# Variants of a minibinder against a bacterial virulence associated protein

The target is a bacterial virulence associated protein.

Target sequence: MHQKSLRTPSNRRPTLPGEILVEEFLVPLGITQSAFSAHIGITAARLSEIIHGKRALTIDTALRFERALGMDAETWLRLQLSVDLYDAKHGELAKIAASIKPIKPQKTA

Starting binder sequence: SDLPPKEEFMKNLDLGRRLMYHWLKKNGLPTDKLEGFEAMSEAEQRAVLEELYAAVEAAEAAQ

Backbone model:
């Protein structure tokens, strides 16, 4: 058994899909959030909420991102799922889940 | 781990570089091997992304 190296002492929240959208697509392409929202047919307010993690990325919006930007909708949704699971496991839902007993122990290879 | 599959990084090398930059930062790893990426040959670009993917994968597993 060996000790794993820890490079960051802080908790590591997964990357928001909005972070990828802004930093790797909109900024390099020179496209404003307002222009992008108009291009894909959602309101600027909805896009802003997704970017700032206030609103979950839906399948519908992920497909719009895929069409406009070429990154698979599944990849966008995987990013959102990871954030949602992290937040749930560190929020009030963690207490509810902890009160549920496993039906069977899970043994995995 | 939210690390995309390696294939996502390799099928579009410009996108792969952008994704790799984010995952390197997330894991506190240096980004300097991506400097001048656009000027590298395709073979060099693939080799750099392969090396960095392995490093990120190892760092994610250590968490």
């Amino acid at each position: 058994m060996h000790q794993k190296s820890l490079r960051t002492p802080s908790n590591r929240r997964p990357t928001l899909p909005g972070e990828i959208l802004v930093e790797e697509f909109l900024v390099p392409l020179g496209i404003t959030q307002s222009a992008f929202s108009a291009h894909i047919g959602i309101t600027a307010a909805r896009l802003s909420e997704i970017i700032h993690g206030k609103r979950a990325l839906t399948i519908d919006t992920a497909l719009r991102f895929e069409r406009a930007l070429g990154m698979d909708a599944e990849t966008w949704l995987r990013l959102q799922l990871s954030v949602d699971l992290y937040d749930a496991k560190h929020g009030e839902l963690a207490k509810i889940a902890a009160s549920i007993k496993p039906i069977k122990p899970q043994k995995t290879a | 781990s939210d690390l995309p599959p390696k294939e996502e990084f390799m099928k579009n090398l410009d996108l792969g570089r952008r994704l790799m930059y984010h995952w390197l930062k997330k894991n506190g790893l240096p980004t300097d091997k991506l400097e001048g990426f656009e000027a590298m040959s395709e073979a060099e670009q693939r080799a750099v992304l392969e090396e960095l993917y392995a490093a990120v994968e190892a760092a994610e597993a250590a968490q």

All structures and effects on binding described here are computed predictions, not measurements.

## Round 1: P4W and A61D

The edits replace binder loop residue P4 and helix 3 residue A61. Their contacts are unknown because the starting design, the current lead, cannot be placed reliably on the target. Predicted affinity falls. The variant's placement is also uncertain, and neither edit can be blamed alone.

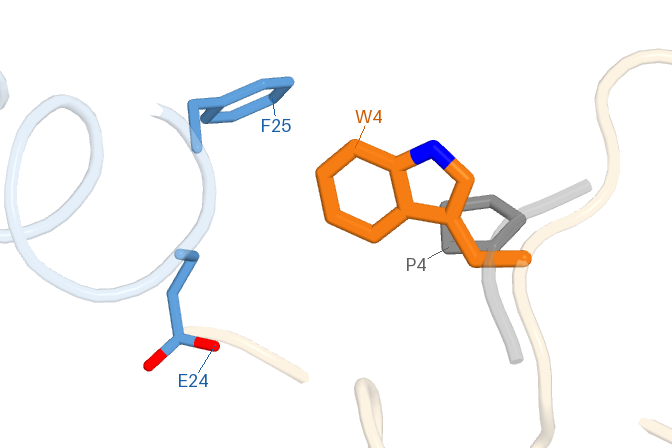
P4W near target E24 and F25, with the old binder overlaid on the new pose (old side chain gray, new orange, target residues blue). Dashes in these pictures mark polar contacts in a single prediction; the text counts only contacts that most of the models share.

## Round 2: R17E

This edit reverses the charge of binder R17, a helix 2 residue with no established partner. It is predicted to be harmless but brings no gain and is not kept. How the binder docks remains unclear.

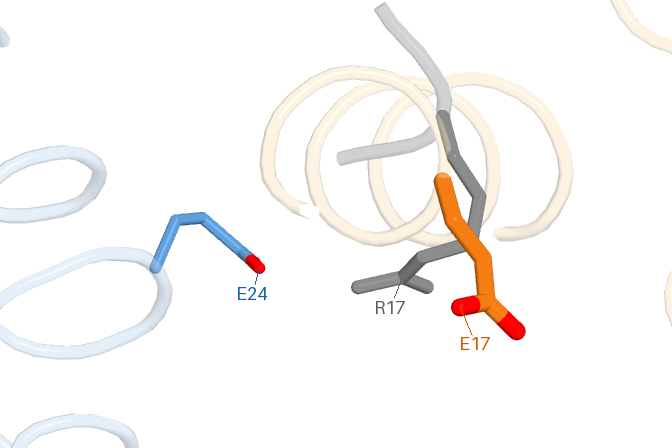
R17E, shown with target E24.

## Round 3: D2A

Alanine replaces D2 in the binder's N-terminal loop, removing a carboxylate whose contacts are undefined. Predicted affinity is essentially unchanged, and D2 stays. The model is too uncertain to show what either side chain does.

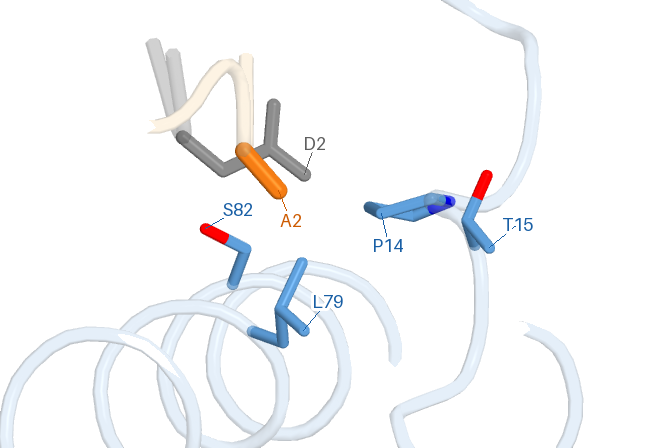
D2A with target P14, T15, L79 and S82.

## Round 4: H22Y

Binder H22, in helix 2 and without assignable contacts, becomes a larger aromatic residue. The variant is about level with the current lead by the score. Tyrosine does not settle the binding mode and is not adopted.

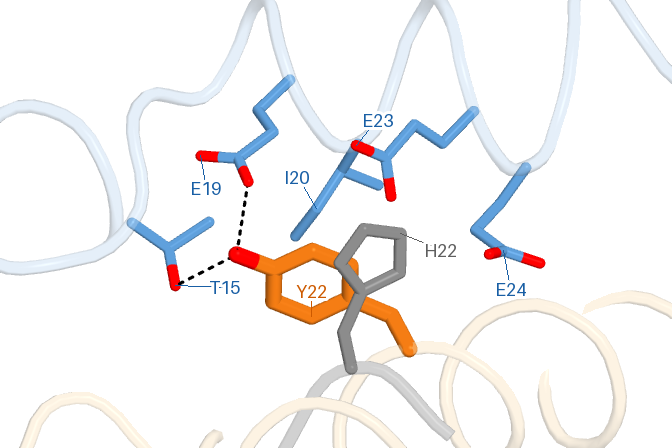
H22Y with target T15, E19, I20, E23 and E24.

## Round 5: P4Q and H22Y

The same tyrosine is paired with glutamine at binder loop position 4, with neither original residue reliably located on the target. The pair is predicted to be harmful. Since H22Y alone is neutral, P4Q is the likelier cause, although no dependable contacts explain it.

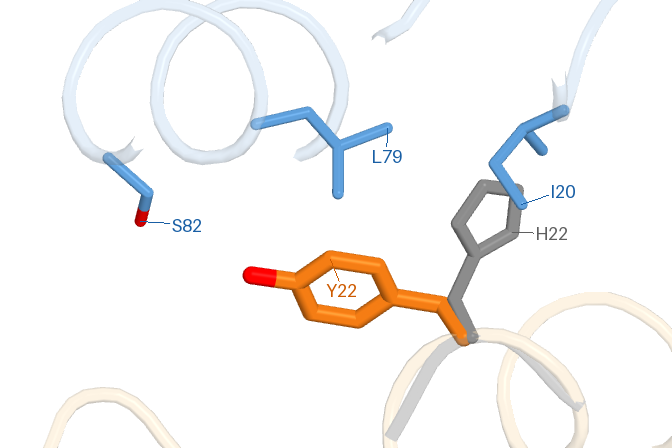
H22Y with target I20, L79 and S82, the old binder overlaid on the new pose.

## Round 6: R18I

Binder R18 in helix 2, its partners undetermined, gives way to a shorter, hydrophobic isoleucine. Predicted affinity decreases, so arginine stays. Its reach or hydrogen bonding may matter, but the docking is too doubtful to confirm this.

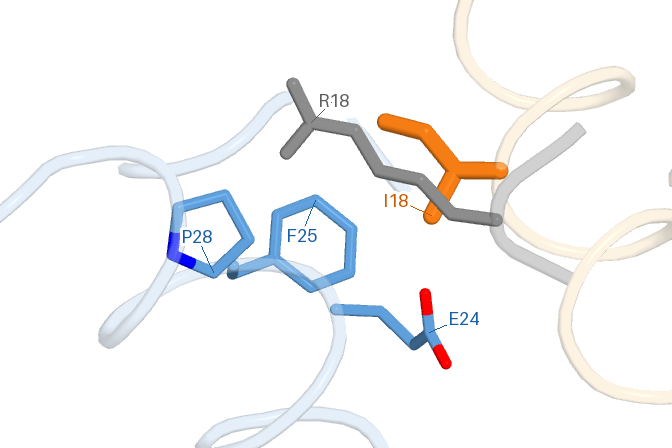
R18I with target E24, F25 and P28.

## Round 7: E60H

Histidine replaces binder E60, an acidic helix 3 residue with unresolved contacts. Predicted affinity hardly moves, and the edit is dropped. H60 makes no consistent contact with the target, which may explain why it adds nothing.

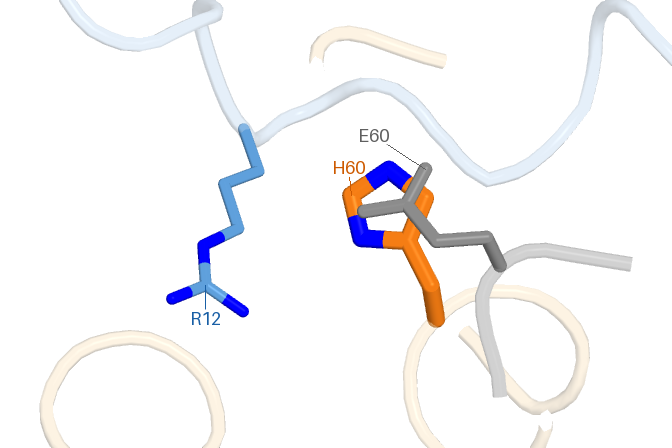
E60H, shown with target R12.

## Round 8: P4Q and E8K

P4Q is combined with a charge reversal at binder E8 in helix 1; neither site has known partners. The variant is inferior by the score, and its placement stays ambiguous. Every variant lacking P4 has fared worse, perhaps because proline stiffens the loop, but each carries a second edit.

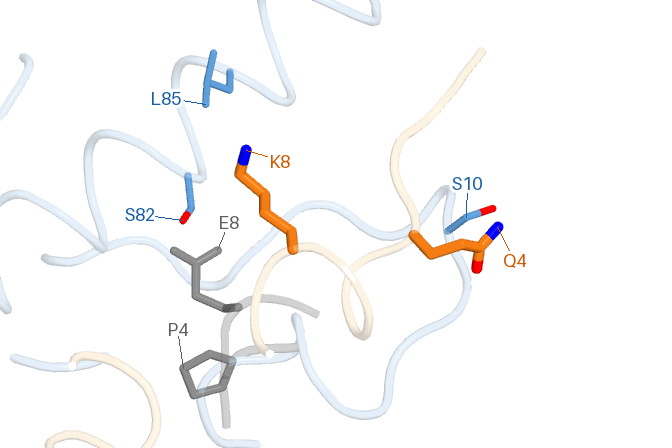
E8K and P4Q with target S10, S82 and L85, the old binder overlaid on the new pose.

## Round 9: K25H and Q63W

Aromatic side chains replace binder K25 in helix 2 and the C-terminal Q63, both of uncertain position against the target. Together they are predicted to be harmless, without benefit. No trustworthy interface emerges, and the starting design remains the current lead.

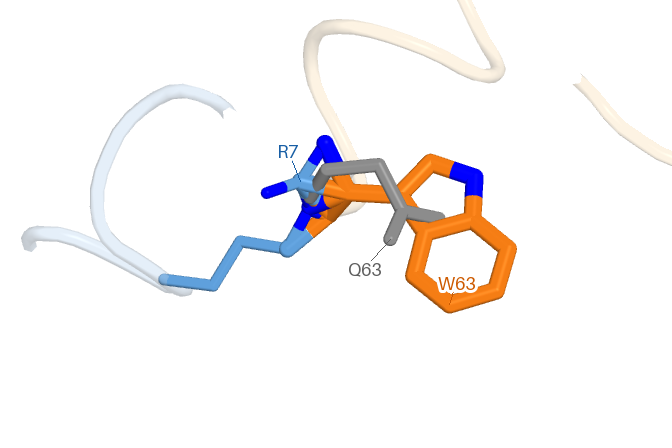
Q63W with target R7, the old binder overlaid on the new pose.

## Round 10: E8D and W23F

Two binder residues with undefined contacts become smaller: E8 in helix 1 and W23 in helix 2. Predicted affinity rises, and the variant becomes the current lead.

Binder D8 packs against and hydrogen-bonds to target T75, and forms a salt bridge with target R78. Binder F23 only grazes target T15, I20 and L79. The shorter acid may suit this polar patch, and the smaller ring may let helix 2 seat more closely, but their contributions cannot be separated.

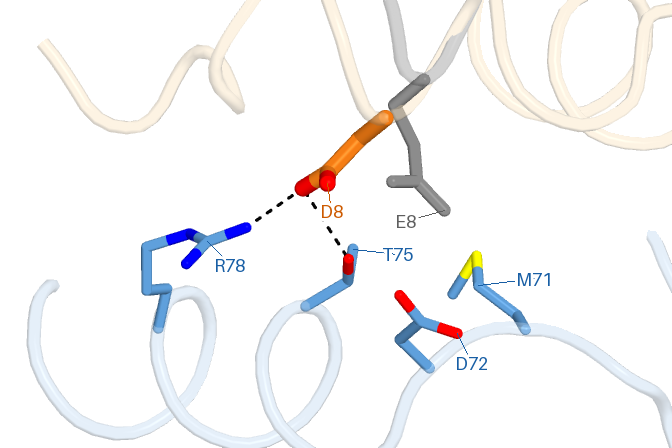
E8D with target M71, D72, T75 and R78.

## Round 11: K26R

Arginine replaces binder K26 in helix 2. The lysine lies against target R12 despite their like charges, hydrogen-bonds to it through the binder backbone, and also hydrogen-bonds to target T15. Predicted affinity increases sharply, and the edit joins the current lead.

R26 keeps these contacts and adds a hydrogen bond to the backbone of target R13. Its broad guanidinium group probably anchors this target loop better, outweighing the loss of a hydrogen bond between binder H22 and target E23.

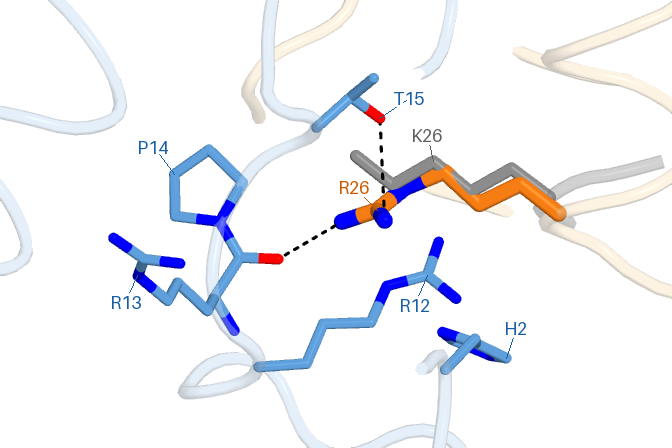
K26R with target R12, R13, P14 and T15.

## Round 12: Q63N

The binder's terminal Q63, which brushes target S10 and R12, is shortened by one methylene. The score is about the same, and Q63 stays. N63 skims target T8, P9, S10 and R12, contacts probably too light to matter.

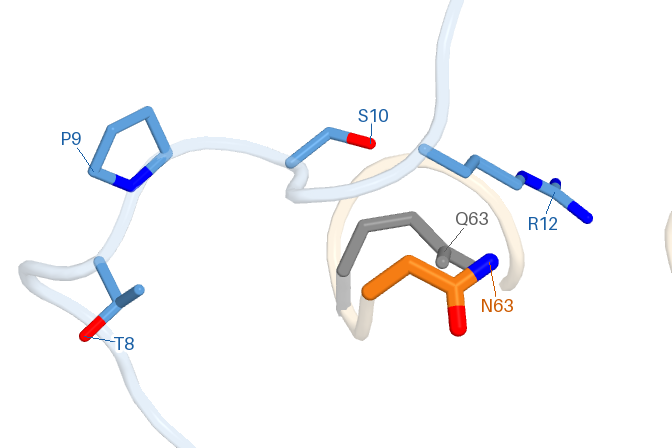
Q63N with target T8, P9, S10 and R12.

## Round 13: N27E

Binder N27 in helix 2, which hydrogen-bonds to target R12, becomes glutamate. Predicted affinity holds steady, so the edit is not carried forward. E27 forms a salt bridge with the same arginine, an attraction possibly offset by the cost of desolvating the charges.

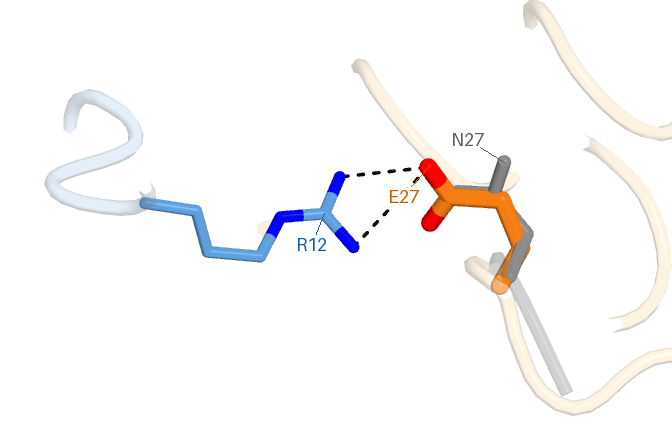
N27E, shown with target R12.

## Round 14: R26E

Glutamate replaces binder R26, which hydrogen-bonds to target R12, R13 and T15. Predicted affinity falls steeply. E26 gains a salt bridge with target R12 and still bonds to target T15, but both hydrogen bonds involving backbone are lost. These bonds appear to matter more here than complementing the nearby positive charge.

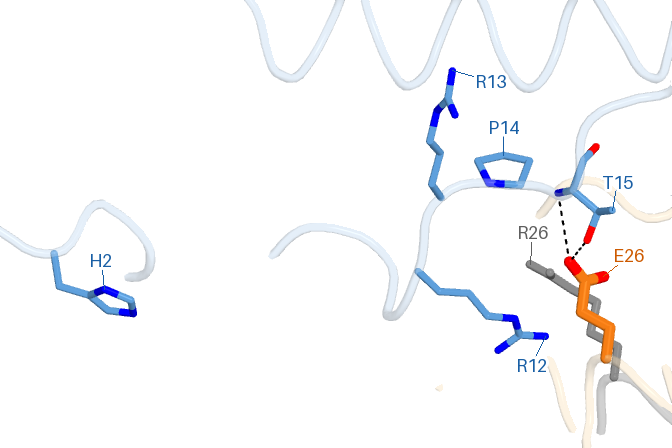
R26E with target R12, R13, P14 and T15.

## Round 15: R26H

Binder R26, with the same loop contacts, is changed to histidine. This is predicted to be harmful, and arginine is retained. H26 preserves the bonds to target R12 and T15 but misses the target R13 backbone. Of the four residues tried here, only arginine makes that bond, a likely source of its advantage.

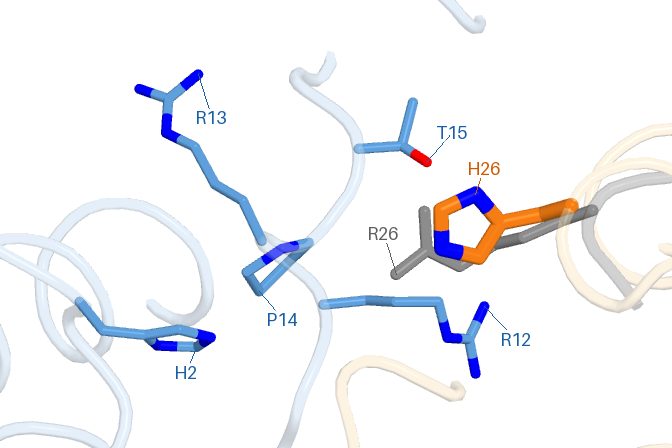
R26H with target R12, R13, P14 and T15.

## Round 16: H22T

Threonine replaces binder H22, which hydrogen-bonds to target T15 and rests against target T15, I20 and E24. The variant is far inferior by the score.

T22 keeps only the packing with target T15 and I20, and the binder shifts. Binder L19 leaves target I20, binder R26 loses its bond to target R13, and binder D8 approaches the like-charged target D72. New contacts from binder F23 to target L79 and binder K25 to target E23 do not compensate. The histidine ring seems to hold helix 2 in register.

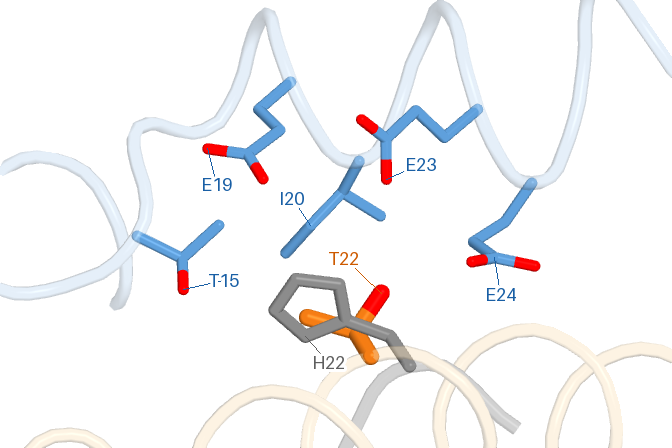
H22T with target T15, E19, I20, E23 and E24.

## Round 17: D8E and H22Y

Binder D8, which engages target T75 and R78, reverts to glutamate, while binder H22, against target T15, I20 and E24, becomes tyrosine. Predicted affinity decreases greatly, and neither edit is kept.

Binder E8 retains both partners but nears the negative target E74. Binder Y22 packs more widely and hydrogen-bonds to target E19 instead of T15, and binder P5 loses contact with target R78. Either repulsion or the redirected bond could be responsible. The neutral result for H22Y in round 4 comes from an uncertainly docked binder and cannot settle which.

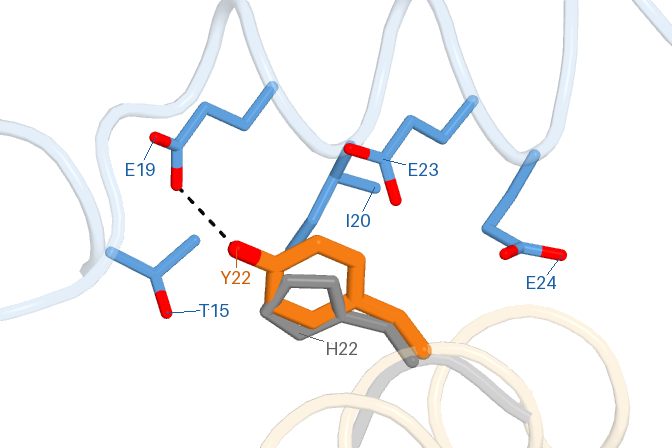
H22Y with target T15, E19, I20, E23 and E24.

## Round 18: L15V

Binder L15 in helix 2, which sits against target F25, G70 and M71, is trimmed to valine. The edit is predicted to be very helpful and enters the current lead.

V15 touches only target M71, while binder R18 gains packing against target E24. Leucine may crowd this patch, whereas valine keeps a hydrophobic contact and could let the helix settle.

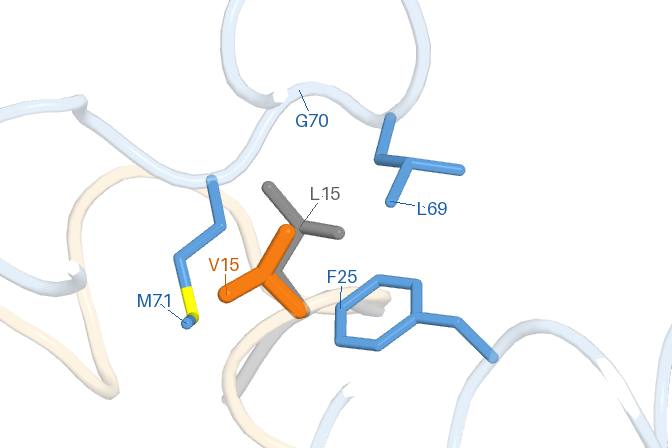
L15V with target F25, L69, G70 and M71.

## Round 19: K25N

Asparagine replaces binder K25, which forms a salt bridge with target E24. Predicted affinity is little changed, and K25 stays. N25 has no persistent target partner, and binder H22 loses packing against target E19, suggesting that both lost contacts are peripheral.

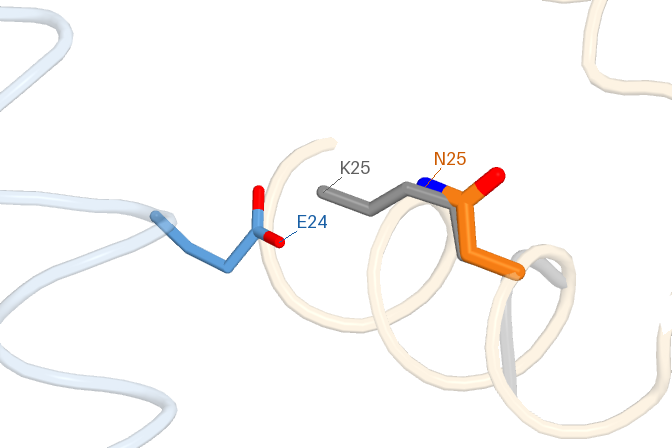
K25N, shown with target E24.

## The best design and what the predictions favor

The best design carries E8D, L15V, W23F and K26R. It is far superior to the start by the score, and its interface is predicted with confidence.

Final sequence: SDLPPKEDFMKNLDVGRRLMYHFLKRNGLPTDKLEGFEAMSEAEQRAVLEELYAAVEAAEAAQ

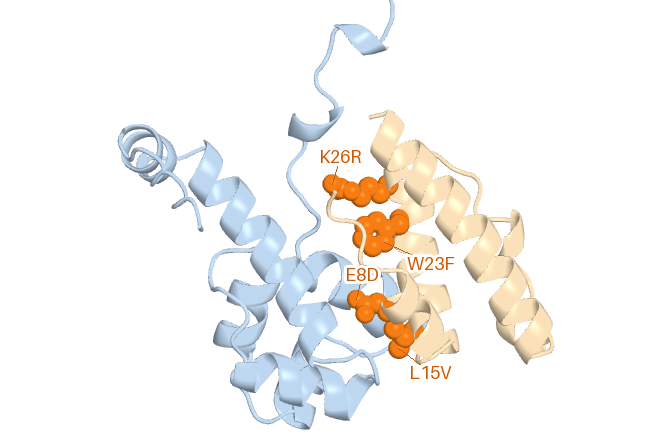
The final complex, with the target pale blue, the binder pale orange and side chains that differ from the start as orange spheres.

The predictions favor an interface carried by binder helix 2: arginine at 26 to hydrogen-bond along the target R12–T15 loop, histidine at 22 to bond to target T15 and pack against target I20 and E24, and a small hydrophobic residue at 15 against target M71. Binder L19 covers target I20 and M71, while binder R18 bonds to the target E24 backbone and lies against target F25 and L29. In helix 1, they favor aspartate at 8, facing target T75 and R78, though its benefit is seen only together with phenylalanine at 23.

Binder positions 25, 27 and 63 tolerate the substitutions tried, and an extra salt bridge does not by itself raise predicted affinity. The predictions argue against glutamate or histidine at 26, threonine at 22, the bulkier leucine at 15, and D8E combined with H22Y. With less structural support, they also disfavor isoleucine at 18 and replacing binder P4.